# Fitting a minibinder to the helices of TraK

The surface our binder covers on TraK, a protein from Enterobacterales, is a long stretch of helices and connecting loops. Leucines and phenylalanines give it a greasy character, interrupted by polar and acidic side chains. Against it lies a 91-residue minibinder of three helices.

Target sequence: MPTITAKVSDELLAYIDLVSGGNRSEYLRRCLEAGPGDLESGLKIVTNQLSDVNRKLDYLFDRASDADFGSLRDELKAITETLSGVTFPPAGQMMLHESLAIETLILLRSIAEPGKTKAAKAGVERNGYKVWEPKKER

Starting binder: SKKAARIARDKARLKRQAKRHEKNLKDPEKIKYLIKFFKSVVEELEGMREDAEALERLGSPAALELADAWEQVYNLRKARLKIFKKILKKV

A model of the two together, with the target as the first chain:
């Protein structure tokens, strides 16, 4: 299994240890695999799952006095299965990954020769991913 | 604001539903089952609180949307649990 190595500040390392629960390698690997754009998409997926659970629970709560007990139990079992499938990632781990990736990217772009930055962006696009750009200021 | 209007609608709906359930929900075993279920949901959502607060600090649109969805589900579940506990005391 190949290894990559990077130097980080003591402050950043302490933060990584805090949010990773002590498993630096797994946390960083998940961050690299997810990428910045994948984090936003993953957050949207979890939001949709929570919204679906909320709709089902609202429907069930509305019917609580009218539904027979057997029908209610079946609906609760279905909701329980949906909820158990919701993976709400530790937001600190996901946000640290996104923050680290964005901070690193901003720093590298600020010190890299413009031709190398352009080539890297083209490489990202060739591999089928969208190049990240800073948010526009208000 | 849209969020404030949603909260007001949810609160009004909960009041109407609570009144109907106080009148009609009489089976203590059914009520105990509902309490157990909503208690487990509230506990699971409470375990996500630190993550939801971190999303609010991140502040991206997707992060704020998820944090808002969590807060809505958490608050409604807590309120619904309280309603069933109140009803159980009366039956």
């Amino acid at each position: 299994m190949p290894t990559i190595t990077a130097k980080v500040s003591d402050e950043l390392l302490a933060y990584i240890d805090l949010v990773s629960g002590g498993n630096r390698s797994e946390y960083l690997r998940r961050c690299l695999e997810a990428g910045p754009g994948d984090l936003e998409s993953g957050l949207k997926i979890v939001t949709n799952q929570l919204s679906d659970v909320n709709r089902k629970l609202d429907y069930l709560f509305d019917r609580a006095s009218d539904a027979d007990f057997g029908s209610l139990r079946d609906e609760l079992k279905a909701i329980t299965e949906t909820l158990s499938g919701v993976t709400f990632p530790p937001a600190g781990q996901m946000m640290l990954h996104e923050s680290l990736a964005i901070e690193t990217l901003i720093l590298l772009r600020s010190i890299a020769e413009p031709g190398k930055t352009k080539a890297a962006k083209a490489g990202v696009e060739r591999n089928g991913y969208k190049v990240w750009e800073p948010k526009k200021e208000r | 604001s849209k969020k404030a209007a949603r909260i007001a609608r949810d609160k009004a709906r909960l009041k109407r539903q609570a009144k109907r359930h106080e009148k009609n929900l009489k089976d203590p075993e059914k009520i105990k089952y509902l309490i157990k279920f909503f208690k487990s949901v509230v506990e699971e959502l409470e375990g996500m609180r630190e993550d939801a607060e971190a999303l609010e600090r991140l502040g991206s649109p997707a992060a704020l949307e998820l944090a808002d969805a969590w807060e809505q589900v958490y608050n409604l579940r807590k309120a619904r649990l309280k309603i069933f506990k109140k009803i159980l005391k009366k039956v």

Every structure and binding effect here is computed, not measured. Each candidate adds substitutions to the baseline, the best design so far, and is compared with it. Target residues are marked as TraK's; all others belong to the binder.

## Candidate 1

Can you tell whether p.His21Val/p.Ala63Met improves or worsens binding? Neither; it looks neutral in the prediction, so the start remains the baseline.

In helix 1, His21 hydrogen-bonds to TraK Ser65 and the backbone of TraK Phe61. Valine still rests against that phenylalanine but cannot make these bonds. In helix 3, Met63 reaches TraK Met94 and Glu98, so gain and loss may cancel.

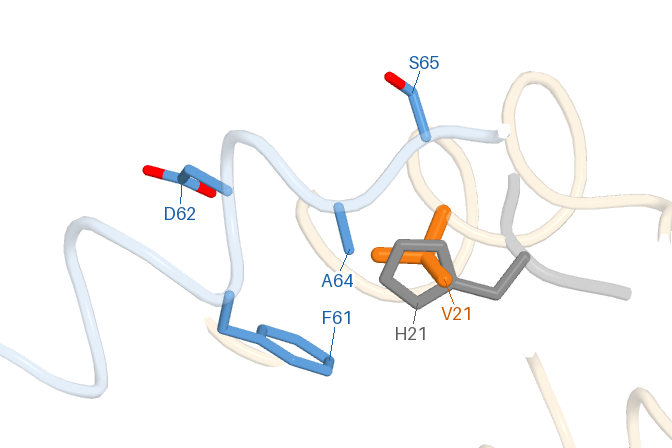
p.His21Val near TraK Phe61 and Ser65, with the old side chain gray, the new one orange and target residues blue. Each close-up shows one of several predicted models, with close polar atoms joined by dashes; the discussion ignores those that don't recur across predictions.

## Candidate 2

What is the impact of p.Leu58Asp/p.Arg80Met on binding strength? Predicted strength drops sharply.

The candidate has no reliable bound structure, so we can only reason from the baseline. There, Arg80 in helix 3 forms a salt bridge with TraK Asp58, while Leu58 in helix 2 meets TraK Met95. Removing the charge pair could hurt, as could placing an acid at a greasy contact.

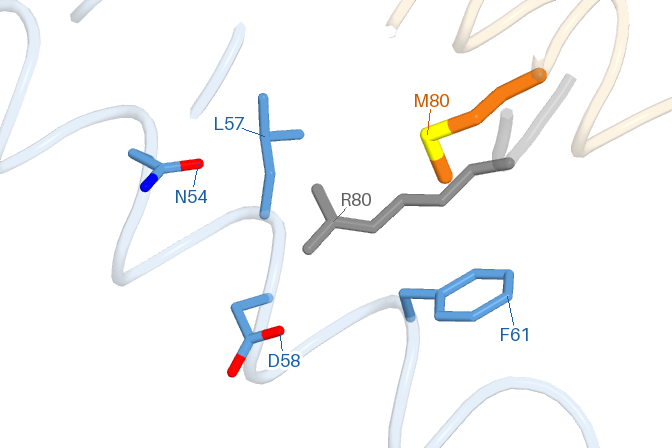
p.Arg80Met laid onto the baseline pose, beside TraK Asp58 and Phe61.

## Candidate 3

Does p.Leu76Val/p.Arg80Gly impair binding? Yes, modelled binding is severely impaired.

No dependable pose emerges. Leu76 only grazes TraK Asn54 in the baseline, making position 80 the likelier cause: glycine offers neither a charge for TraK Asp58 nor a side chain to cover TraK Phe61, and may loosen helix 3.

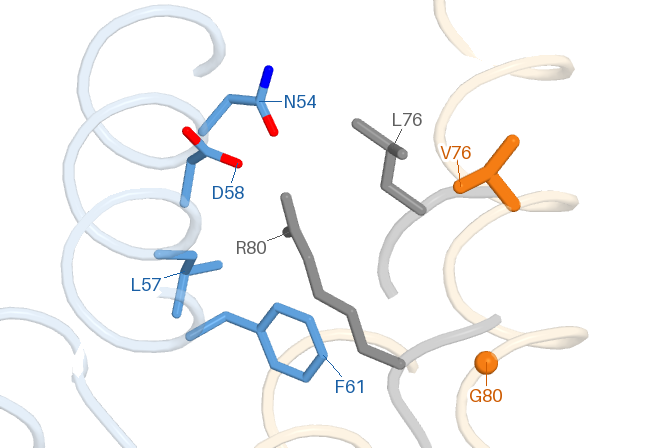
p.Leu76Val/p.Arg80Gly laid onto the baseline pose, with TraK Asn54, Asp58 and Phe61.

## Candidate 4

Does p.Glu44His/p.Val73Phe improve or worsen binding? It improves predicted binding and becomes the baseline.

In helix 3, Val73 contacts TraK Asn54, and the larger phenylalanine extends to TraK Leu50 too. In helix 2, histidine retains glutamate's contact with TraK Leu83. Better hydrophobic filling by the phenyl ring is a plausible explanation, although either substitution could contribute.

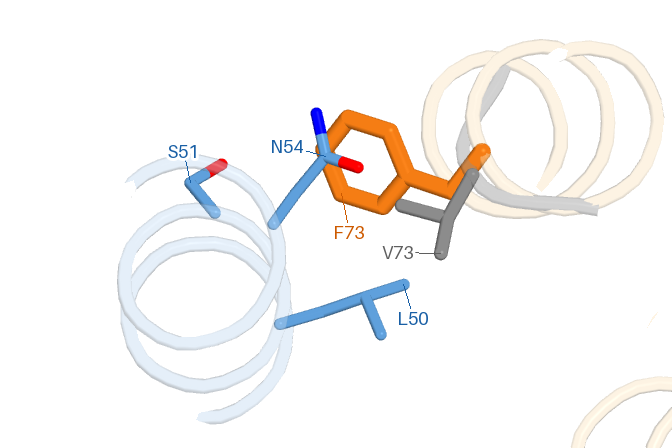
p.Val73Phe near TraK Leu50 and Asn54, with the old binder laid onto the new pose.

## Candidate 5

How does p.Glu29Leu/p.Val41Met/p.Ala69Trp affect binding strength? Computed strength decreases.

Position 29 stays at the fringe. Met41 in helix 2 adds contact with TraK Leu57, and Trp69 in helix 3 settles against TraK Thr47. However, salt bridges from Arg20 to TraK Asp62 and from Arg77 to TraK Asp58 disappear, perhaps because the extra bulk shifts the binder.

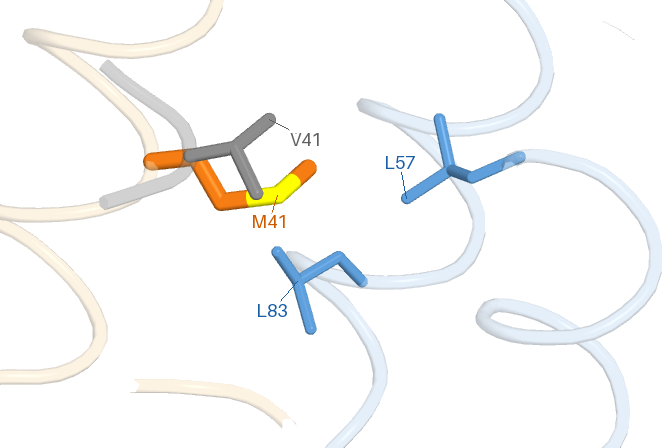
p.Val41Met with TraK Leu57 and Leu83.

## Candidate 6

Is binding impaired by p.Gln17Val/p.Phe84Tyr? Yes, the predicted loss is large.

Gln17 in helix 1 lies against TraK Phe61 and hydrogen-bonds to TraK Asp62; short, nonpolar valine does neither. In helix 3, Tyr84 only brushes the TraK Phe61 ring that Phe84 covers, and Leu14 loses it too. Uncovering that ring probably contributes.

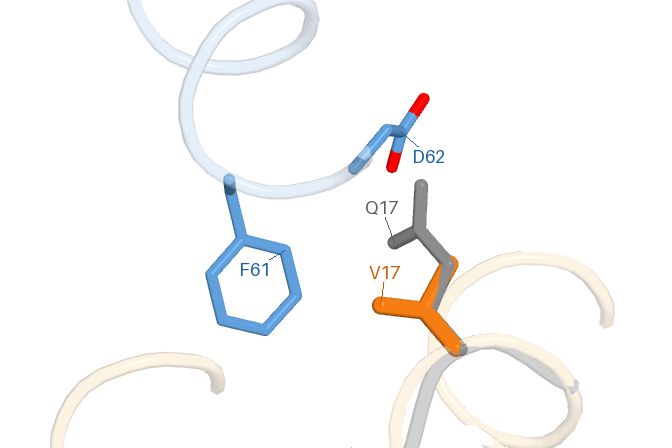
p.Gln17Val beside TraK Phe61 and Asp62.

## Candidate 7

Can you tell whether p.Gln17Asn/p.Leu25Met helps or hurts binding? It hurts badly in the prediction.

The binder cannot be placed with confidence. Asparagine keeps glutamine's amide but is a carbon shorter, so it may fall short of TraK Asp62. Replacing Leu25, a loop residue resting on TraK Ser65, could also matter.

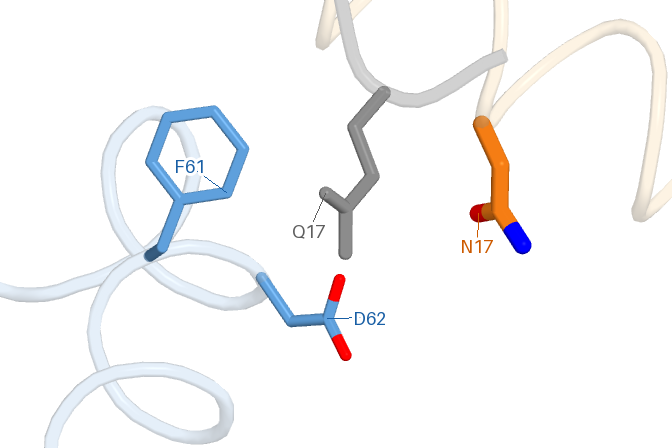
p.Gln17Asn laid onto the baseline pose, near TraK Phe61 and Asp62.

## Candidate 8

What does p.Arg77Lys/p.Arg80His do to binding strength? Expected strength falls steeply.

In the baseline, both helix 3 arginines pair with TraK Asp58, and Arg77 also hydrogen-bonds to TraK Asn54. Lysine keeps the charge without arginine's broad bonding tip, while histidine is shorter and mostly neutral. That may undo the network, though there is no trustworthy pose to check.

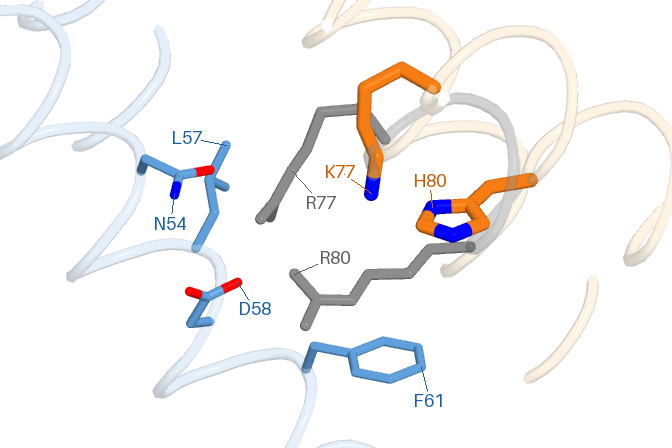
p.Arg77Lys/p.Arg80His laid onto the baseline pose, with TraK Asn54, Asp58 and Phe61.

## Candidate 9

Does p.Leu34Arg/p.Asp51Ser impair binding? Yes, computed binding is much weaker.

Both positions are in helix 2. Unlike the loosely engaged leucine, Arg34 reaches TraK Phe61 and the backbone of TraK Ser65. It may disturb its neighbours, since Leu14 leaves TraK Phe61 and Arg20 loses its salt bridge. Serine at 51 keeps contact with TraK Phe88 but gives up TraK Met94.

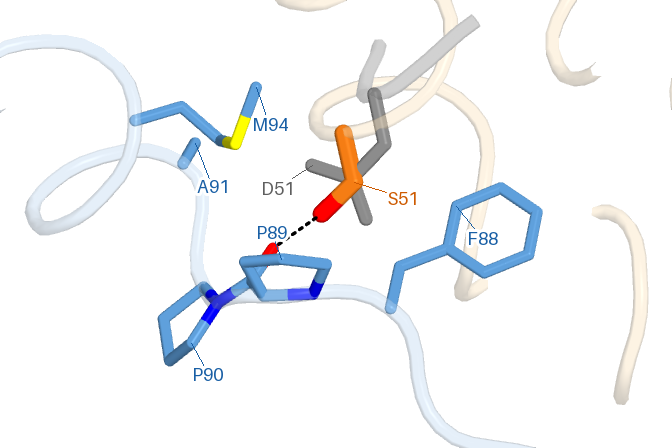
p.Asp51Ser near TraK Phe88, Ala91 and Met94.

## Candidate 10

Is binding better or worse with p.Lys30Met/p.Leu66Arg? It is predicted to be far worse.

No convincing complex is found. Methionine cannot reproduce the hydrogen bonds from Lys30, in helix 2, to the backbone of TraK Ala64 and Ala67. In helix 3, Leu66 nestles among TraK Val46, Thr47 and Phe88, probably a poor setting for a long, charged arginine.

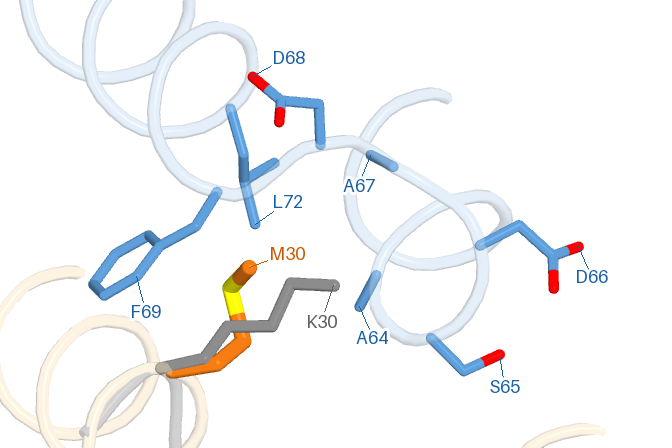
p.Lys30Met laid onto the baseline pose, near TraK Ala64, Ala67 and Phe69.

## Candidate 11

What is the impact of p.Glu29Trp/p.Ser60Asn? Modelled binding strength decreases.

Glu29 skims TraK Phe69, and tryptophan finds no lasting partner. In the loop before helix 3, Ser60 hydrogen-bonds to TraK Glu40. With asparagine that bond goes, as does the one from the Ala62 backbone to the same glutamate, which may account for the decline.

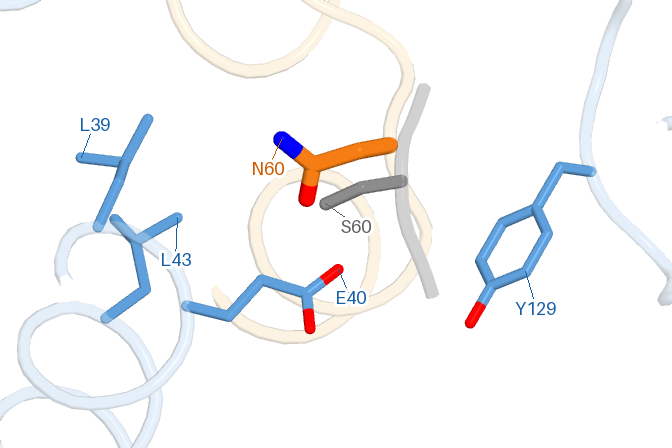
p.Ser60Asn with TraK Leu39, Glu40 and Leu43.

## Candidate 12

Does p.His21Tyr/p.Lys30Tyr impair binding? Yes, predicted binding suffers greatly.

In the baseline, His21 and Lys30 both hydrogen-bond to TraK's backbone, in or near the loop around TraK Ala64. Bulky tyrosines may be unable to match that geometry, but the candidate's placement is too uncertain to tell.

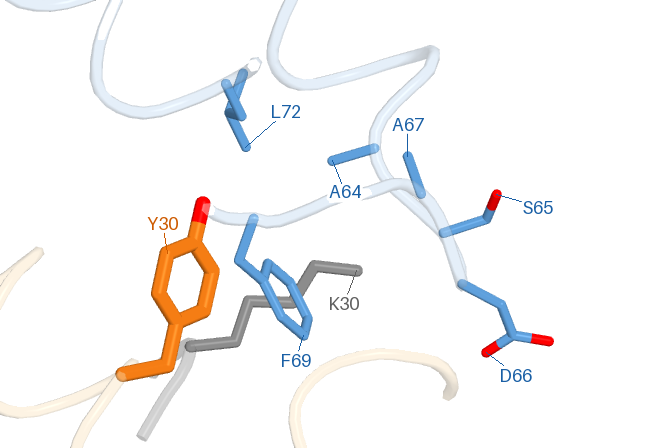
p.Lys30Tyr near TraK Ala64, Ala67 and Phe69.

## Candidate 13

Can you tell whether p.Asp51Ile/p.Leu58Phe improves or worsens binding? It worsens computed binding.

Toward the end of helix 2, Ile51 keeps aspartate's contact with TraK Phe88 but loses TraK Met94. Phe58 picks up that methionine and engages TraK Leu39 more fully than leucine does. This looks like a fair exchange, so the contacts do not explain the result.

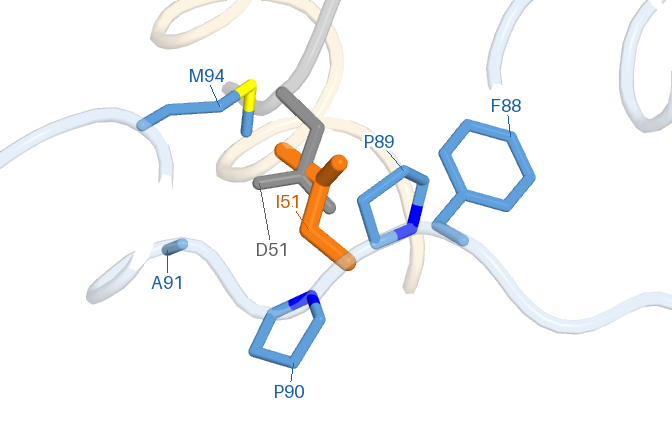
p.Asp51Ile near TraK Phe88 and Met94.

## Candidate 14

How does p.His21Val/p.Ala52Tyr/p.Ala63Trp change binding strength? Predicted strength goes down.

Tyr52 in helix 2 sits more firmly on TraK Phe88 than alanine does, while Trp63 remains marginal despite its size. Val21 again forfeits histidine's hydrogen bonds, and Leu14 leaves TraK Phe61. These losses may outweigh the gains, which include a backbone bond between Asn24 and TraK Asp66.

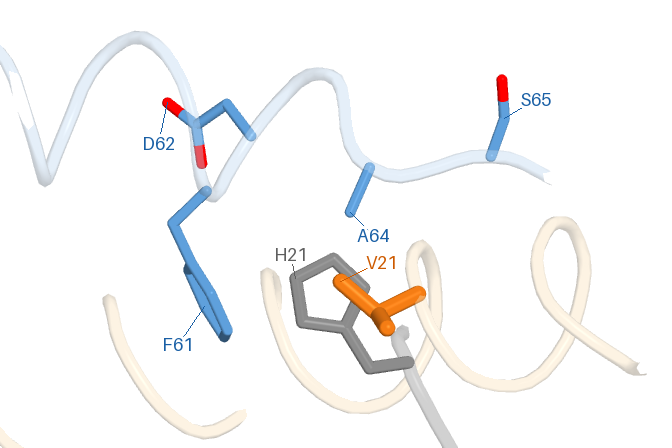
p.His21Val with TraK Phe61, Ala64 and Ser65.

## Candidate 15

Does p.Arg13Lys/p.Lys30Glu/p.Leu66Ala impair binding? No, it improves predicted binding, and all three substitutions enter the baseline.

The local contacts do not explain why. In helix 1, Lys13 drops arginine's salt bridge to TraK Asp58. Glu30 keeps TraK Phe69 but loses lysine's hydrogen bonds. Ala66 makes less side-chain contact, though its backbone bonds to TraK Thr47. Elsewhere, Leu34, Phe37 and His44 gain TraK Phe69, Ile79 and Ser84, respectively, suggesting that helix 2 settles more snugly.

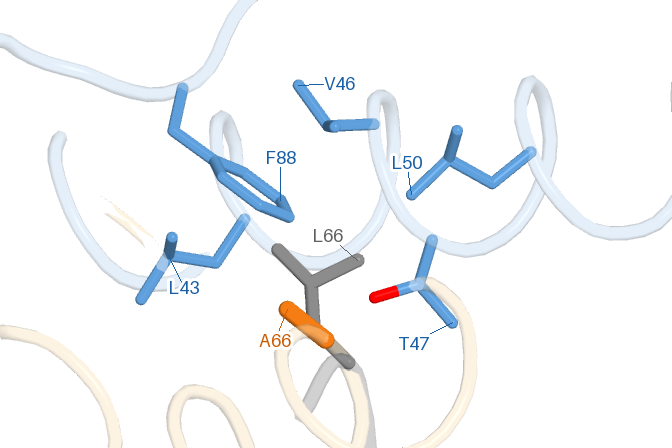
p.Leu66Ala among TraK Val46, Thr47 and Phe88.

## Candidate 16

Does p.Ala54Val/p.Ala66Gly/p.Arg80Trp improve or worsen binding? It worsens modelled binding.

Val54 in helix 2 gains TraK Met94, but Gly66 retains little of alanine's contact. Trp80 spreads over TraK Leu57, Asp58 and Phe61 without replacing arginine's salt bridge. Added surface may not compensate for the missing charge, and glycine could also destabilize helix 3.

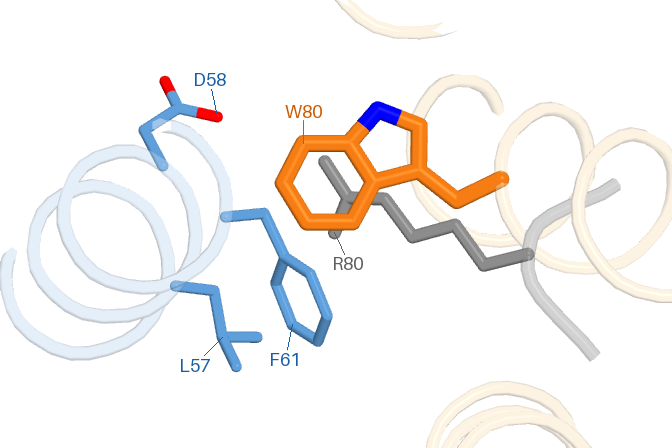
p.Arg80Trp beside TraK Leu57, Asp58 and Phe61.

## Candidate 17

What is the impact of p.Leu14Val/p.His44Phe/p.Phe73Arg? Computed binding strength decreases dramatically.

Val14 still meets TraK Phe61. Phe44 cannot make the hydrogen bonds that His44 now forms with the backbone of TraK Leu83 and Val86. Arg73 loses phenylalanine's contacts with TraK Val53 and Leu57 and brings charge to a greasy patch. Either of these latter changes could be costly.

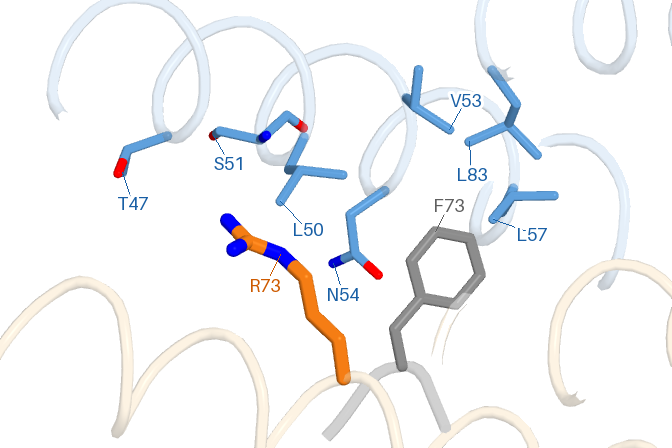
p.Phe73Arg among TraK Leu50, Val53, Asn54 and Leu57.

## Candidate 18

Does p.Glu30Lys/p.Glu50Pro impair binding? No, predicted binding improves, and this becomes the baseline.

The restored Lys30 keeps TraK Phe69 and adds a hydrogen bond to the backbone of TraK Asp66, an acidic residue that may prefer lysine to glutamate nearby. Pro50 meets TraK Leu18, whereas Glu50 has no stable partner. Proline often bends helices and may reshape helix 2, but the two effects cannot be separated.

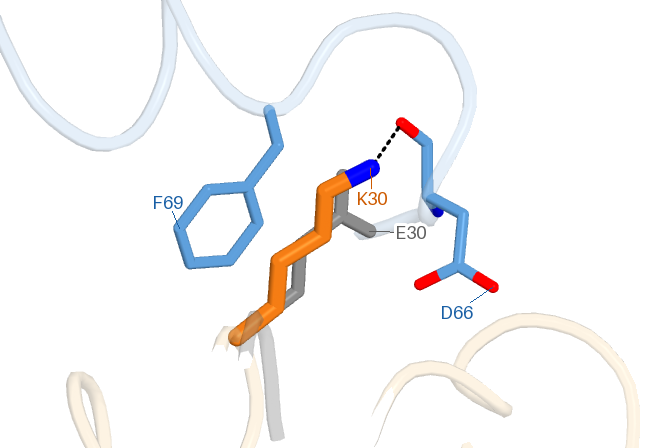
p.Glu30Lys with TraK Asp66 and Phe69.

## The best design

Candidate 18 ranks highest, with far better predicted binding than the start and a confidently modelled interface. Its net substitutions are p.Arg13Lys/p.Glu44His/p.Glu50Pro/p.Leu66Ala/p.Val73Phe.

Final binder: SKKAARIARDKAKLKRQAKRHEKNLKDPEKIKYLIKFFKSVVEHLEGMRPDAEALERLGSPAALEAADAWEQFYNLRKARLKIFKKILKKV

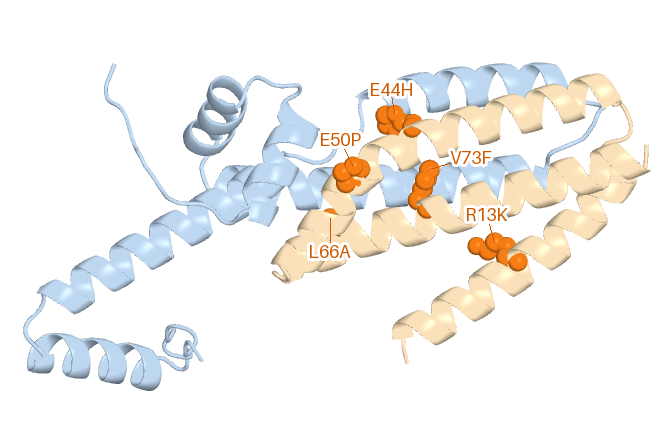
The final complex, with TraK pale blue, the binder pale orange and side chains that differ from the start as orange spheres.

## What TraK wants from a binder

Every candidate changes several residues, so preferences at single positions are inferences.

The predictions favor polar partners for TraK Asn54, Asp58 and Asp62: arginines at binder positions 77, 80 and 20, and glutamine at 17. Every candidate replacing Arg80 or Gln17 ranks lower. Nearby, His21, Leu34, Phe38 and Phe84 surround TraK Phe61.

Along the hydrophobic stretch, they favor an aromatic ring at 73 against TraK Leu50, Val53 and Leu57, with Phe37 and Val41 alongside. Met48, Leu55 and Trp70 enclose TraK Phe88. Histidine suits position 44, where it both packs and hydrogen-bonds to the target's backbone. Position 66 accepts leucine or alanine, and the best design pairs Lys30 with Pro50, although glutamate at 30 also appears in an improved candidate.

The predictions argue against arginine at the greasy positions 34, 66 and 73, against glycine in helix 3, and against bulk that adds contact while established salt bridges and hydrogen bonds are lost.